The target was an acylphosphatase from the Rhizobium/Agrobacterium group, or possibly one domain of it. The site combined a largely hydrophobic helical surface, a loop with exposed backbone groups, and the adjoining strand.

Target sequence: MQAQREIMVIHGRFDPAPFLAWIVRHARKLGLHNEIAHASGDRIELRTEGPDELLSALEMACLLGPIEAWIDTIDRNLVHEHACDPCSPAFSPPPKNAP

Starting binder, a 90-residue helical minibinder: MSKLKKAERFAERLVDFVERLARFFRRARNLNFTEVLAFLESFANKLRKMRRAIREREDDEEEARRMRREIKRIGWEFLDRFFDKIAKLQ

The predicted pose of the binder on its target:
């Protein structure tokens, strides 16, 4: 099984503290590494790493959520470690002085 | 949207997700996934029954809240058993 790095973005209406506890508990059962990048009452971002099957299981847990959570959408996006540098700023050629 | 309609939509989203997940495991053509598939199909069947029951009711906020809690309770039980099955495939 090959591990994948993803960002999982959960949109909805919930209390973030119990939802984060829910996510951490279920990720631990699956042996997944996860890191909370953002948490508010309408959006949680997770950096997750693990096999796709286990990440899909975690996604189902998030879709259910704690009793009072309402989930509108969950987006999963692969993360590439290779960062794309922004385009270099334009450089003027060096001034040319002929001797 | 009414609370009962929201509960029906929630069940529908879970069914759609569970069916997508079952298709993923089925296409892998791995006999070790047989128990996982059975759990997912049982869960989808229970959700479909609850969605039908919700559609047959008049708008009732307390009943909608109760049905949503029941959907989550069933989902939590299958989630635990599903996680156990997935972990054993490691």
């Amino acid at each position: 099984m090959q591990a994948q790095r993803e960002i999982m973005v959960i949109h909805g209406r919930f209390d973030p503290a119990p939802f984060l506890a829910w996510i951490v508990r279920h990720a631990r059962k699956l042996g997944l590494h996860n890191e909370i990048a953002h948490a508010s009452g309408d959006r949680i971002e997770l950096r997750t790493e693990g096999p796709d099957e286990l990440l899909s299981a975690l996604e189902m847990a998030c879709l259910l959520g704690p009793i009072e959570a309402w989930i509108d959408t969950i987006d999963r996006n692969l993360v590439h470690e290779h960062a794309c540098d922004p385009c270099s700023p334009a450089f003027s050629p060096p001034p040319k002085n002929a001797p | 949207m009414s609370k009962l309609k929201k509960a029906e939509r929630f069940a529908e989203r879970l069914v759609d997700f569970v069916e997508r997940l079952a298709r993923f495991f089925r296409r892998a053509r791995n006999l070790n996934f047989t128990e996982v598939l059975a759990f997912l199909e049982s869960f989808a069947n229970k959700l479909r029954k609850m969605r039908r029951a919700i559609r047959e009711r008049e708008d009732d906020e307390e009943e909608a809240r109760r049905m949503r809690r029941e959907i989550k309770r069933i989902g939590w039980e299958f989630l635990d058993r599903f996680f156990d099955k997935i972990a054993k495939l490691q």

All structures and binding outcomes described here were computed rather than measured. Each trial altered the running best, initially the starting binder, and was compared with it.

## Trial 1: D80N

D80N removed a negative charge from binder helix 3, where D80 grazed target K29. Predicted affinity fell, and the variant could not be placed confidently on the target. A lost attraction to the lysine was a possible cause.

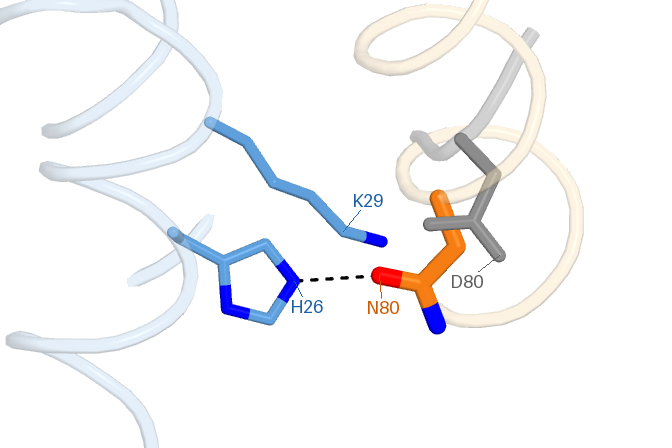
D80N near target H26 and K29, with the old side chain gray, the new one orange and target residues blue. Only one of the repeated predictions is pictured each time, with dashes for its possible hydrogen bonds; a bond that most other predictions lack is treated as absent in the text.

## Trial 2: F24L+I86F

F24L+I86F changed F24 in helix 1, which lay against target E53, and I86 in helix 3, which lay against target L54. Predicted affinity was about the same. Both replacements kept those partners, suggesting that these positions tolerated other hydrophobic shapes. Neither was carried forward.

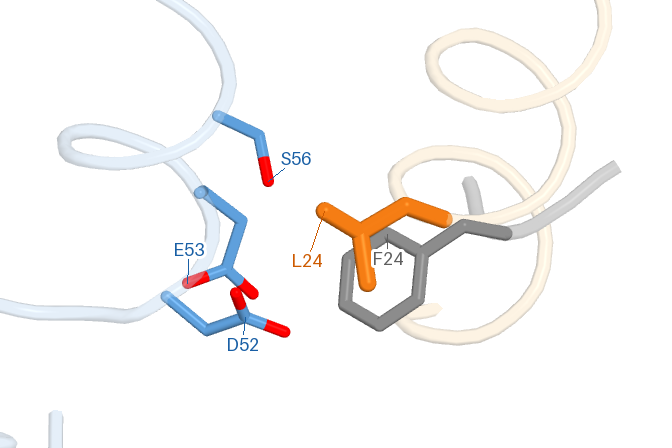
F24L beside target D52, E53 and S56.

## Trial 3: L14Y+R20K

L14Y+R20K altered helix 1, where L14 nestled against target L63 and L64 and R20 formed a salt bridge with target E59. The variant was a poorer predicted binder, with an uncertain binding position. Tyrosine may have crowded the leucines, or lysine may have paired less well with the glutamate.

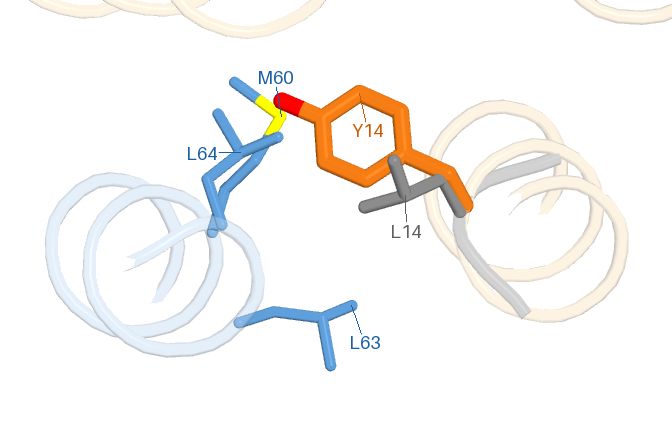
L14Y near target M60, L63 and L64, with the variant laid onto the earlier design's pose.

## Trial 4: F17Y+L21T

F17Y+L21T put hydroxyl groups on helix 1. F17 had covered target E59, M60 and L63, while L21 brushed target S56. Predicted affinity held level. Y17 kept the packing and hydrogen-bonded to E59, but binder R20 lost its salt bridge there, and T21 had no lasting contact. Gains and losses may have cancelled, and the pair was not kept.

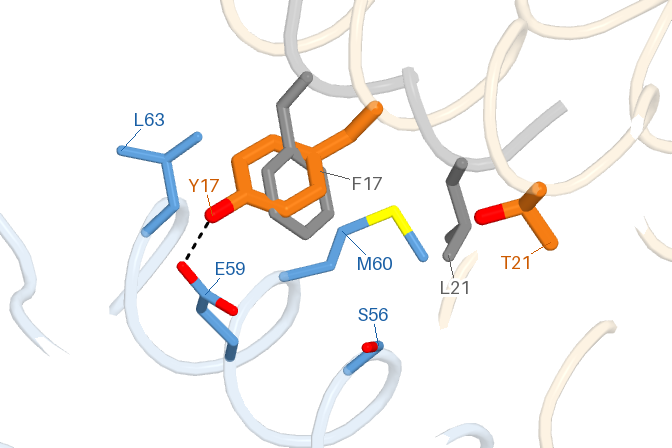
F17Y+L21T with target S56, E59, M60 and L63.

## Trial 5: R69Y

R69Y replaced a helix 3 arginine that rested on target I67. The variant was expected to bind about equally well. Y69 rested on the same isoleucine, so this contact probably needed nonpolar surface more than charge. R69 stayed.

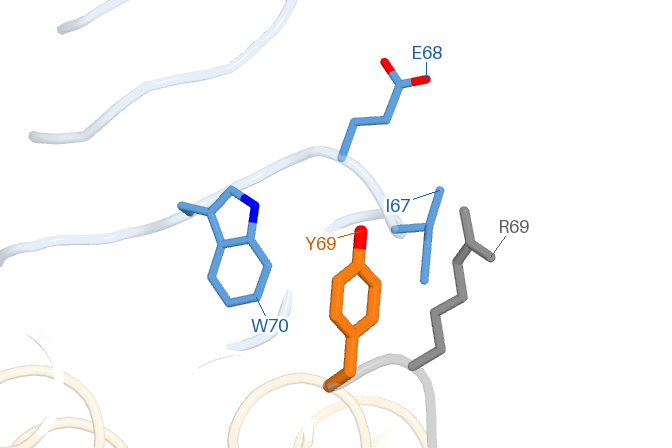
R69Y near target I67, E68 and W70.

## Trial 6: K72Y+F82P

K72Y+F82P changed helix 3. K72 had hydrogen-bonded to the backbone of target L64, P66 and A69 and leaned on I67, while F82 touched target A57. Predicted affinity fell sharply, and no reliable binding arrangement emerged. Tyrosine cannot reproduce the way a lysine ammonium group gathers backbone carbonyls, and proline disrupts helices, so either could have been responsible.

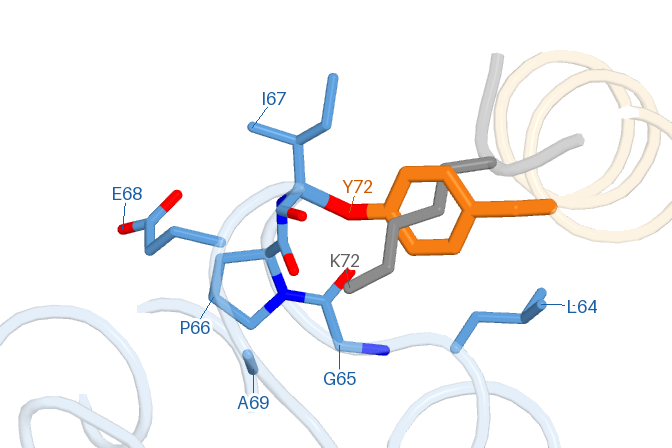
K72Y at the target segment from L64 to A69.

## Trial 7: Q90K

Q90K added a positive charge at the binder's last residue, which had touched target M1. Predicted affinity was essentially unchanged. K90 only skimmed target L30 and L54, suggesting that this end contributed little. Q90 was retained.

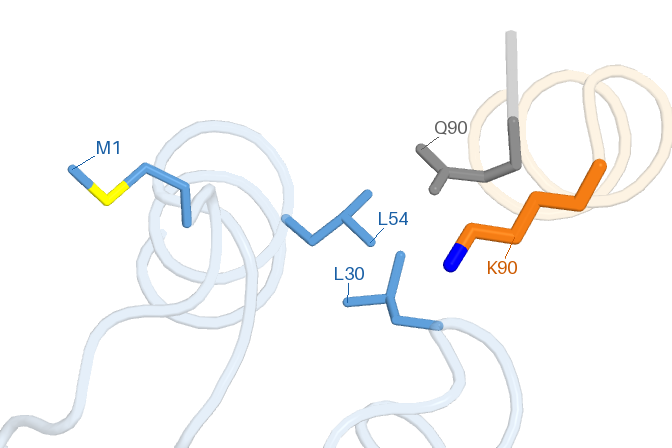
Q90K with target M1, L30 and L54.

## Trial 8: R68Y

R68Y replaced a helix 3 arginine that hydrogen-bonded to the backbone of target I67 and lay against target W70. The result was a comparable predicted binder and was not adopted. Y68 still met W70 and bonded to the backbone of target A69 instead, apparently filling both of arginine's roles.

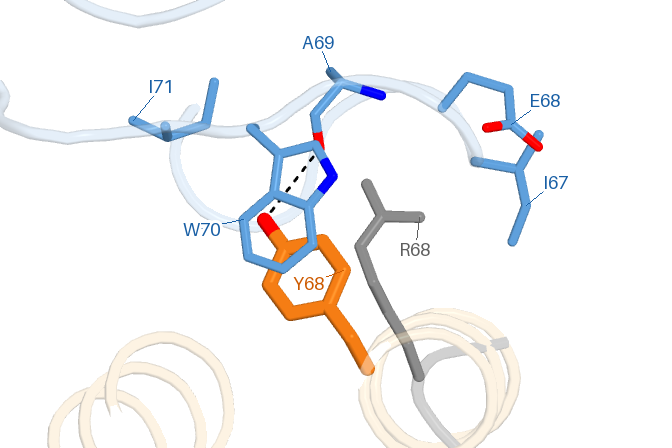
R68Y beside target I67, E68, A69, W70 and I71.

## Trial 9: F24H

F24H put a smaller, polar ring where binder F24 lay against target E53. Predicted affinity rose greatly, and this became the running best. H24 only grazed target D52 and E53, and binder R20 lost its salt bridge to target E59, so the contacts did not explain the gain. Since leucine had made no evident difference in trial 2, polarity may have suited this acidic edge.

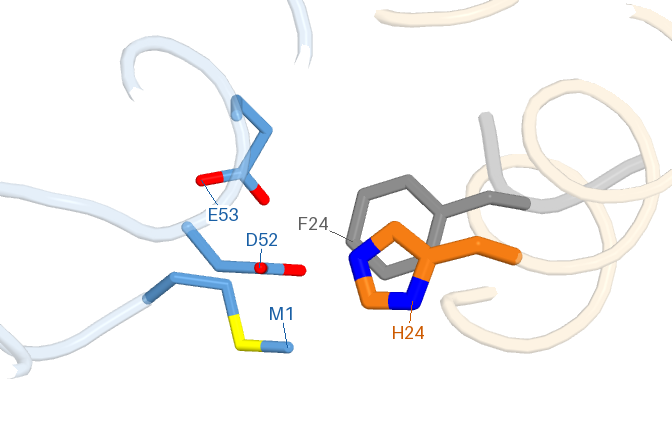
F24H near target M1, D52 and E53.

## Trial 10: F83Y

F83Y added a hydroxyl to the helix 3 ring seated among target H26, K29, L30 and A57. Predicted affinity hardly moved. Y83 kept these neighbours and hydrogen-bonded to H26, a bond that perhaps only repaid the cost of taking the hydroxyl out of water. F83 remained.

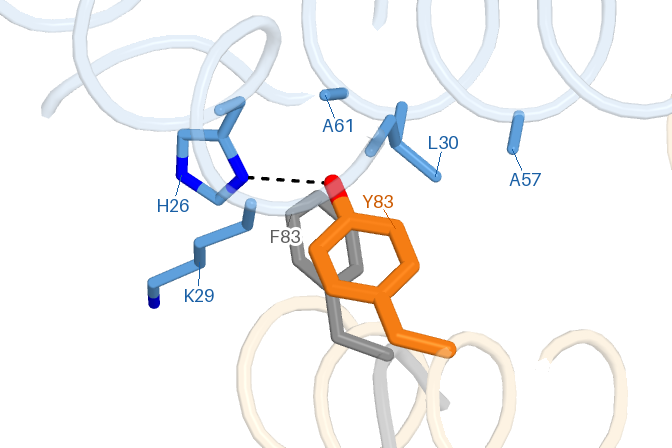
F83Y among target H26, K29, L30, A57 and A61.

## Trial 11: L40I+R68L

L40I+R68L changed L40 in helix 2, which brushed target M60, and R68. In the running best, R68 hydrogen-bonded to the backbone of target I67, E68 and A69 and lay against E68 and W70. The variant was expected to be a much weaker binder. I40 made no stable contact, and L68 kept only W70. Unlike tyrosine, leucine offered the loop no side-chain hydrogen bond, a plausible cause, although L40I may have contributed.

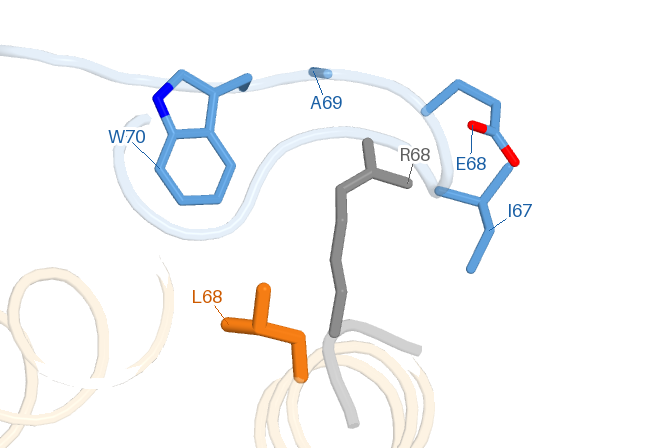
R68L with target I67, E68, A69 and W70.

## Trial 12: R20K

R20K, this time alone, exchanged one basic side chain for another where binder R20 now only grazed target E59. Predicted affinity fell. K20 grazed E59 too, leaving the loss unexplained by contacts, though arginine's longer reach may have mattered.

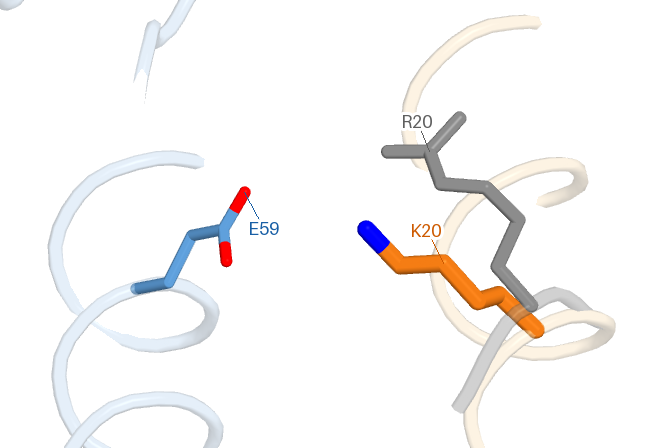
R20K near target E59.

## Trial 13: F25H

F25H replaced the helix 1 phenylalanine lying against target E53. This was a far poorer predicted binder. H25 still met E53, but binder R13 lost its bond to the backbone of target I71, and binder R68 lost those to target I67 and A69. These distant changes suggested that the larger ring had helped position the binder.

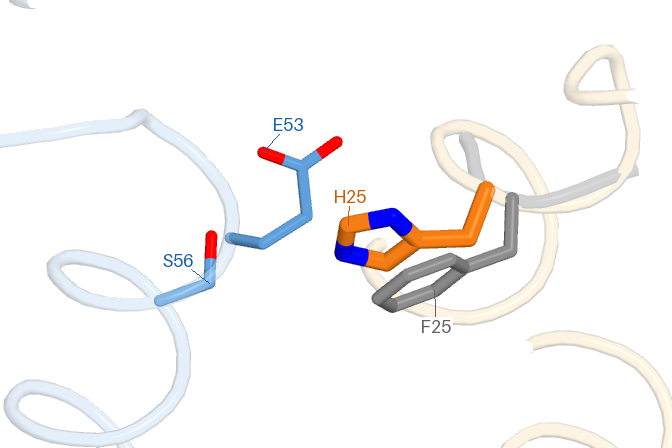
F25H beside target E53 and S56.

## Trial 14: A7I

A7I enlarged a helix 1 alanine that scarcely reached target W70. Predicted affinity rose, making this the running best. I7 settled against the tryptophan, probably covering hydrophobic surface that alanine had left exposed.

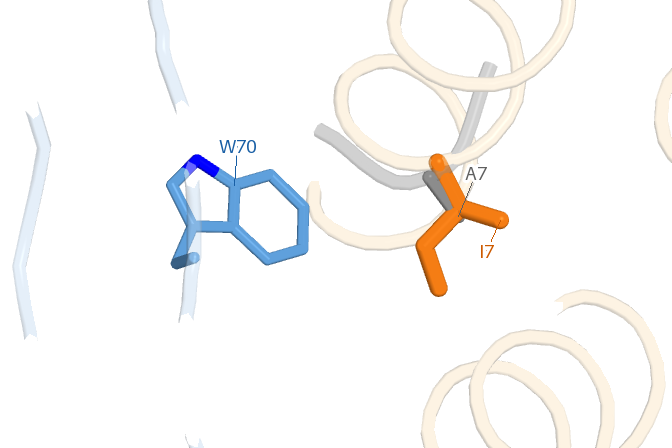
A7I next to target W70.

## Trial 15: I7W+F83H

I7W+F83H changed binder I7, on target W70, and binder F83, among target H26, K29, L30 and A57. The variant was expected to be a weaker binder. W7 still met W70, while H83 lost K29 and hydrogen-bonded to the backbone of A57. Tryptophan may have been too bulky, or histidine too small and polar, but the effects could not be separated.

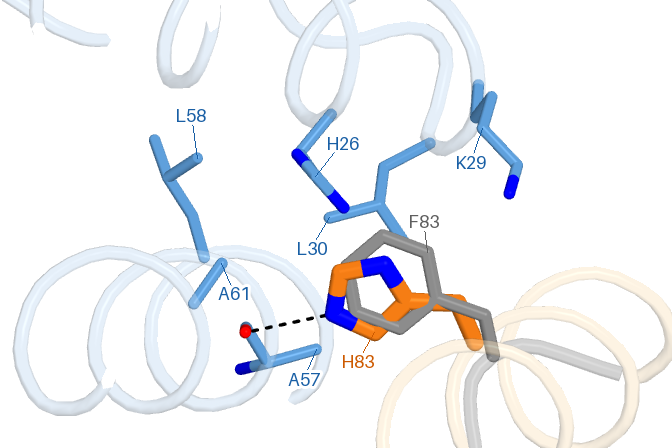
F83H among target H26, K29, L30, A57, L58 and A61.

## Trial 16: L21I

L21I moved the branch point of a helix 1 side chain that lightly touched target S56 and M60. Predicted affinity fell steeply. I21 pressed against S56, while binder K6 lost target W70 and binder R13 lost its packing against target D72. Helix 1 may have shifted. Branching near the backbone was not a sufficient explanation, since threonine, also branched there, had been tolerated alongside F17Y.

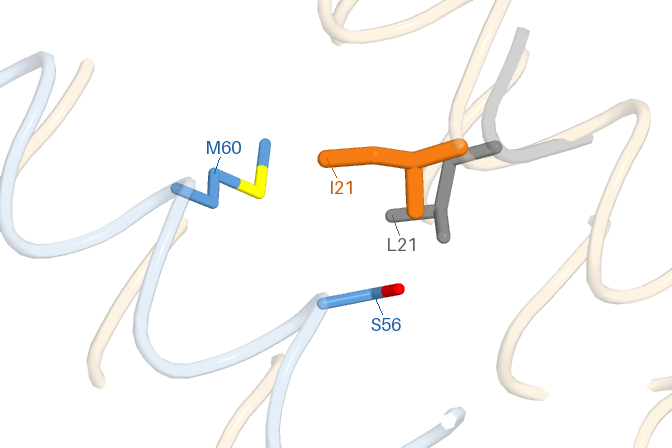
L21I near target S56 and M60.

## Trial 17: F17I+F25Y

F17I+F25Y changed binder F17, which covered target E59, M60 and L63, and binder F25, which lay against target E53. The variant was a better predicted binder and became the running best. I17 kept E59 and M60, Y25 only skimmed E53, and binder L21 now rested on target E53 and S56. Binder R20 also came near the like-charged target R76. A smaller residue at 17 may have let helix 1 settle differently while tyrosine preserved a large ring at 25, but neither mutation was tested alone.

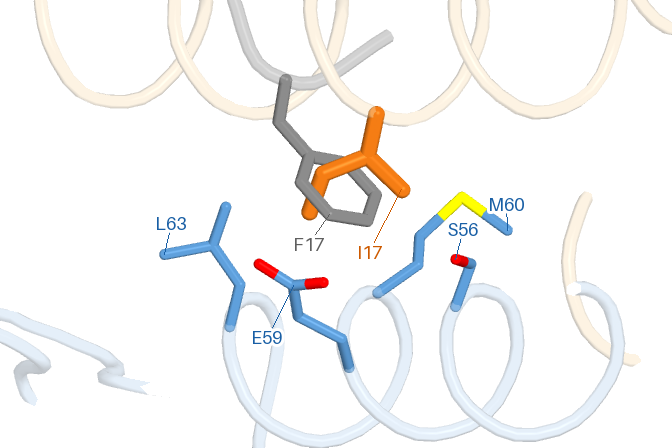
F17I with target S56, E59, M60 and L63.

## The overall best

The best design carried A7I+F17I+F24H+F25Y. It was expected to be a much stronger binder than the start, and its interface was modelled with confidence.

Final sequence: MSKLKKIERFAERLVDIVERLARHYRRARNLNFTEVLAFLESFANKLRKMRRAIREREDDEEEARRMRREIKRIGWEFLDRFFDKIAKLQ

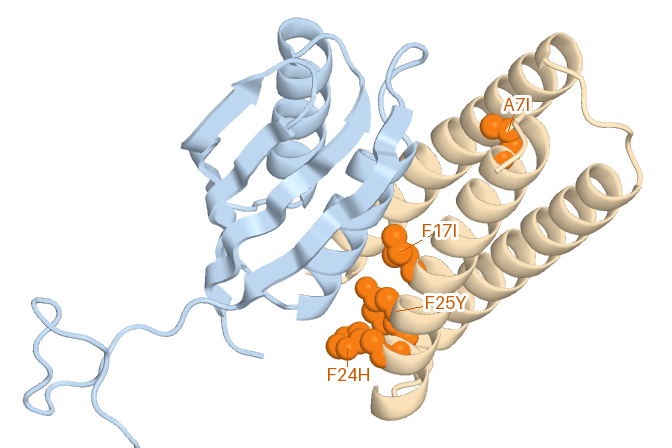
The final complex, with the target pale blue, the binder pale orange and side chains that differ from the start as orange spheres.

## What this target wanted

The predictions favored hydrophobic cover from helices 1 and 3. Binder F10, L14, I17, F78, L79 and F82 covered the patch around target M60, L63 and L64, and binder W76 lay against target W22, P66 and I67. Position 7 did best with isoleucine against target W70. At position 83, phenylalanine or tyrosine suited the hollow by target H26, K29, L30 and A57.

The target's exposed backbone appeared to call for hydrogen-bond donors. Binder R68 and K72 served the loop, and R13 served the strand at target I71 and D72. Tyrosine could stand in at 68. The predictions also favored aspartate at 80 and arginine at 20, which in the final model formed salt bridges with target K29 and E59, respectively. Near target E53, they favored histidine at 24, a large aromatic ring at 25 and leucine at 21.

The single mutations to avoid were D80N, R20K, L21I and F25H, each of which lowered predicted affinity. L14Y, K72Y, F82P, L40I, R68L, I7W and F83H appeared only in unfavorable pairs, so their individual effects remained uncertain. Adding a side-chain hydrogen bond, as at 17 or 83, was not enough in itself to raise predicted affinity.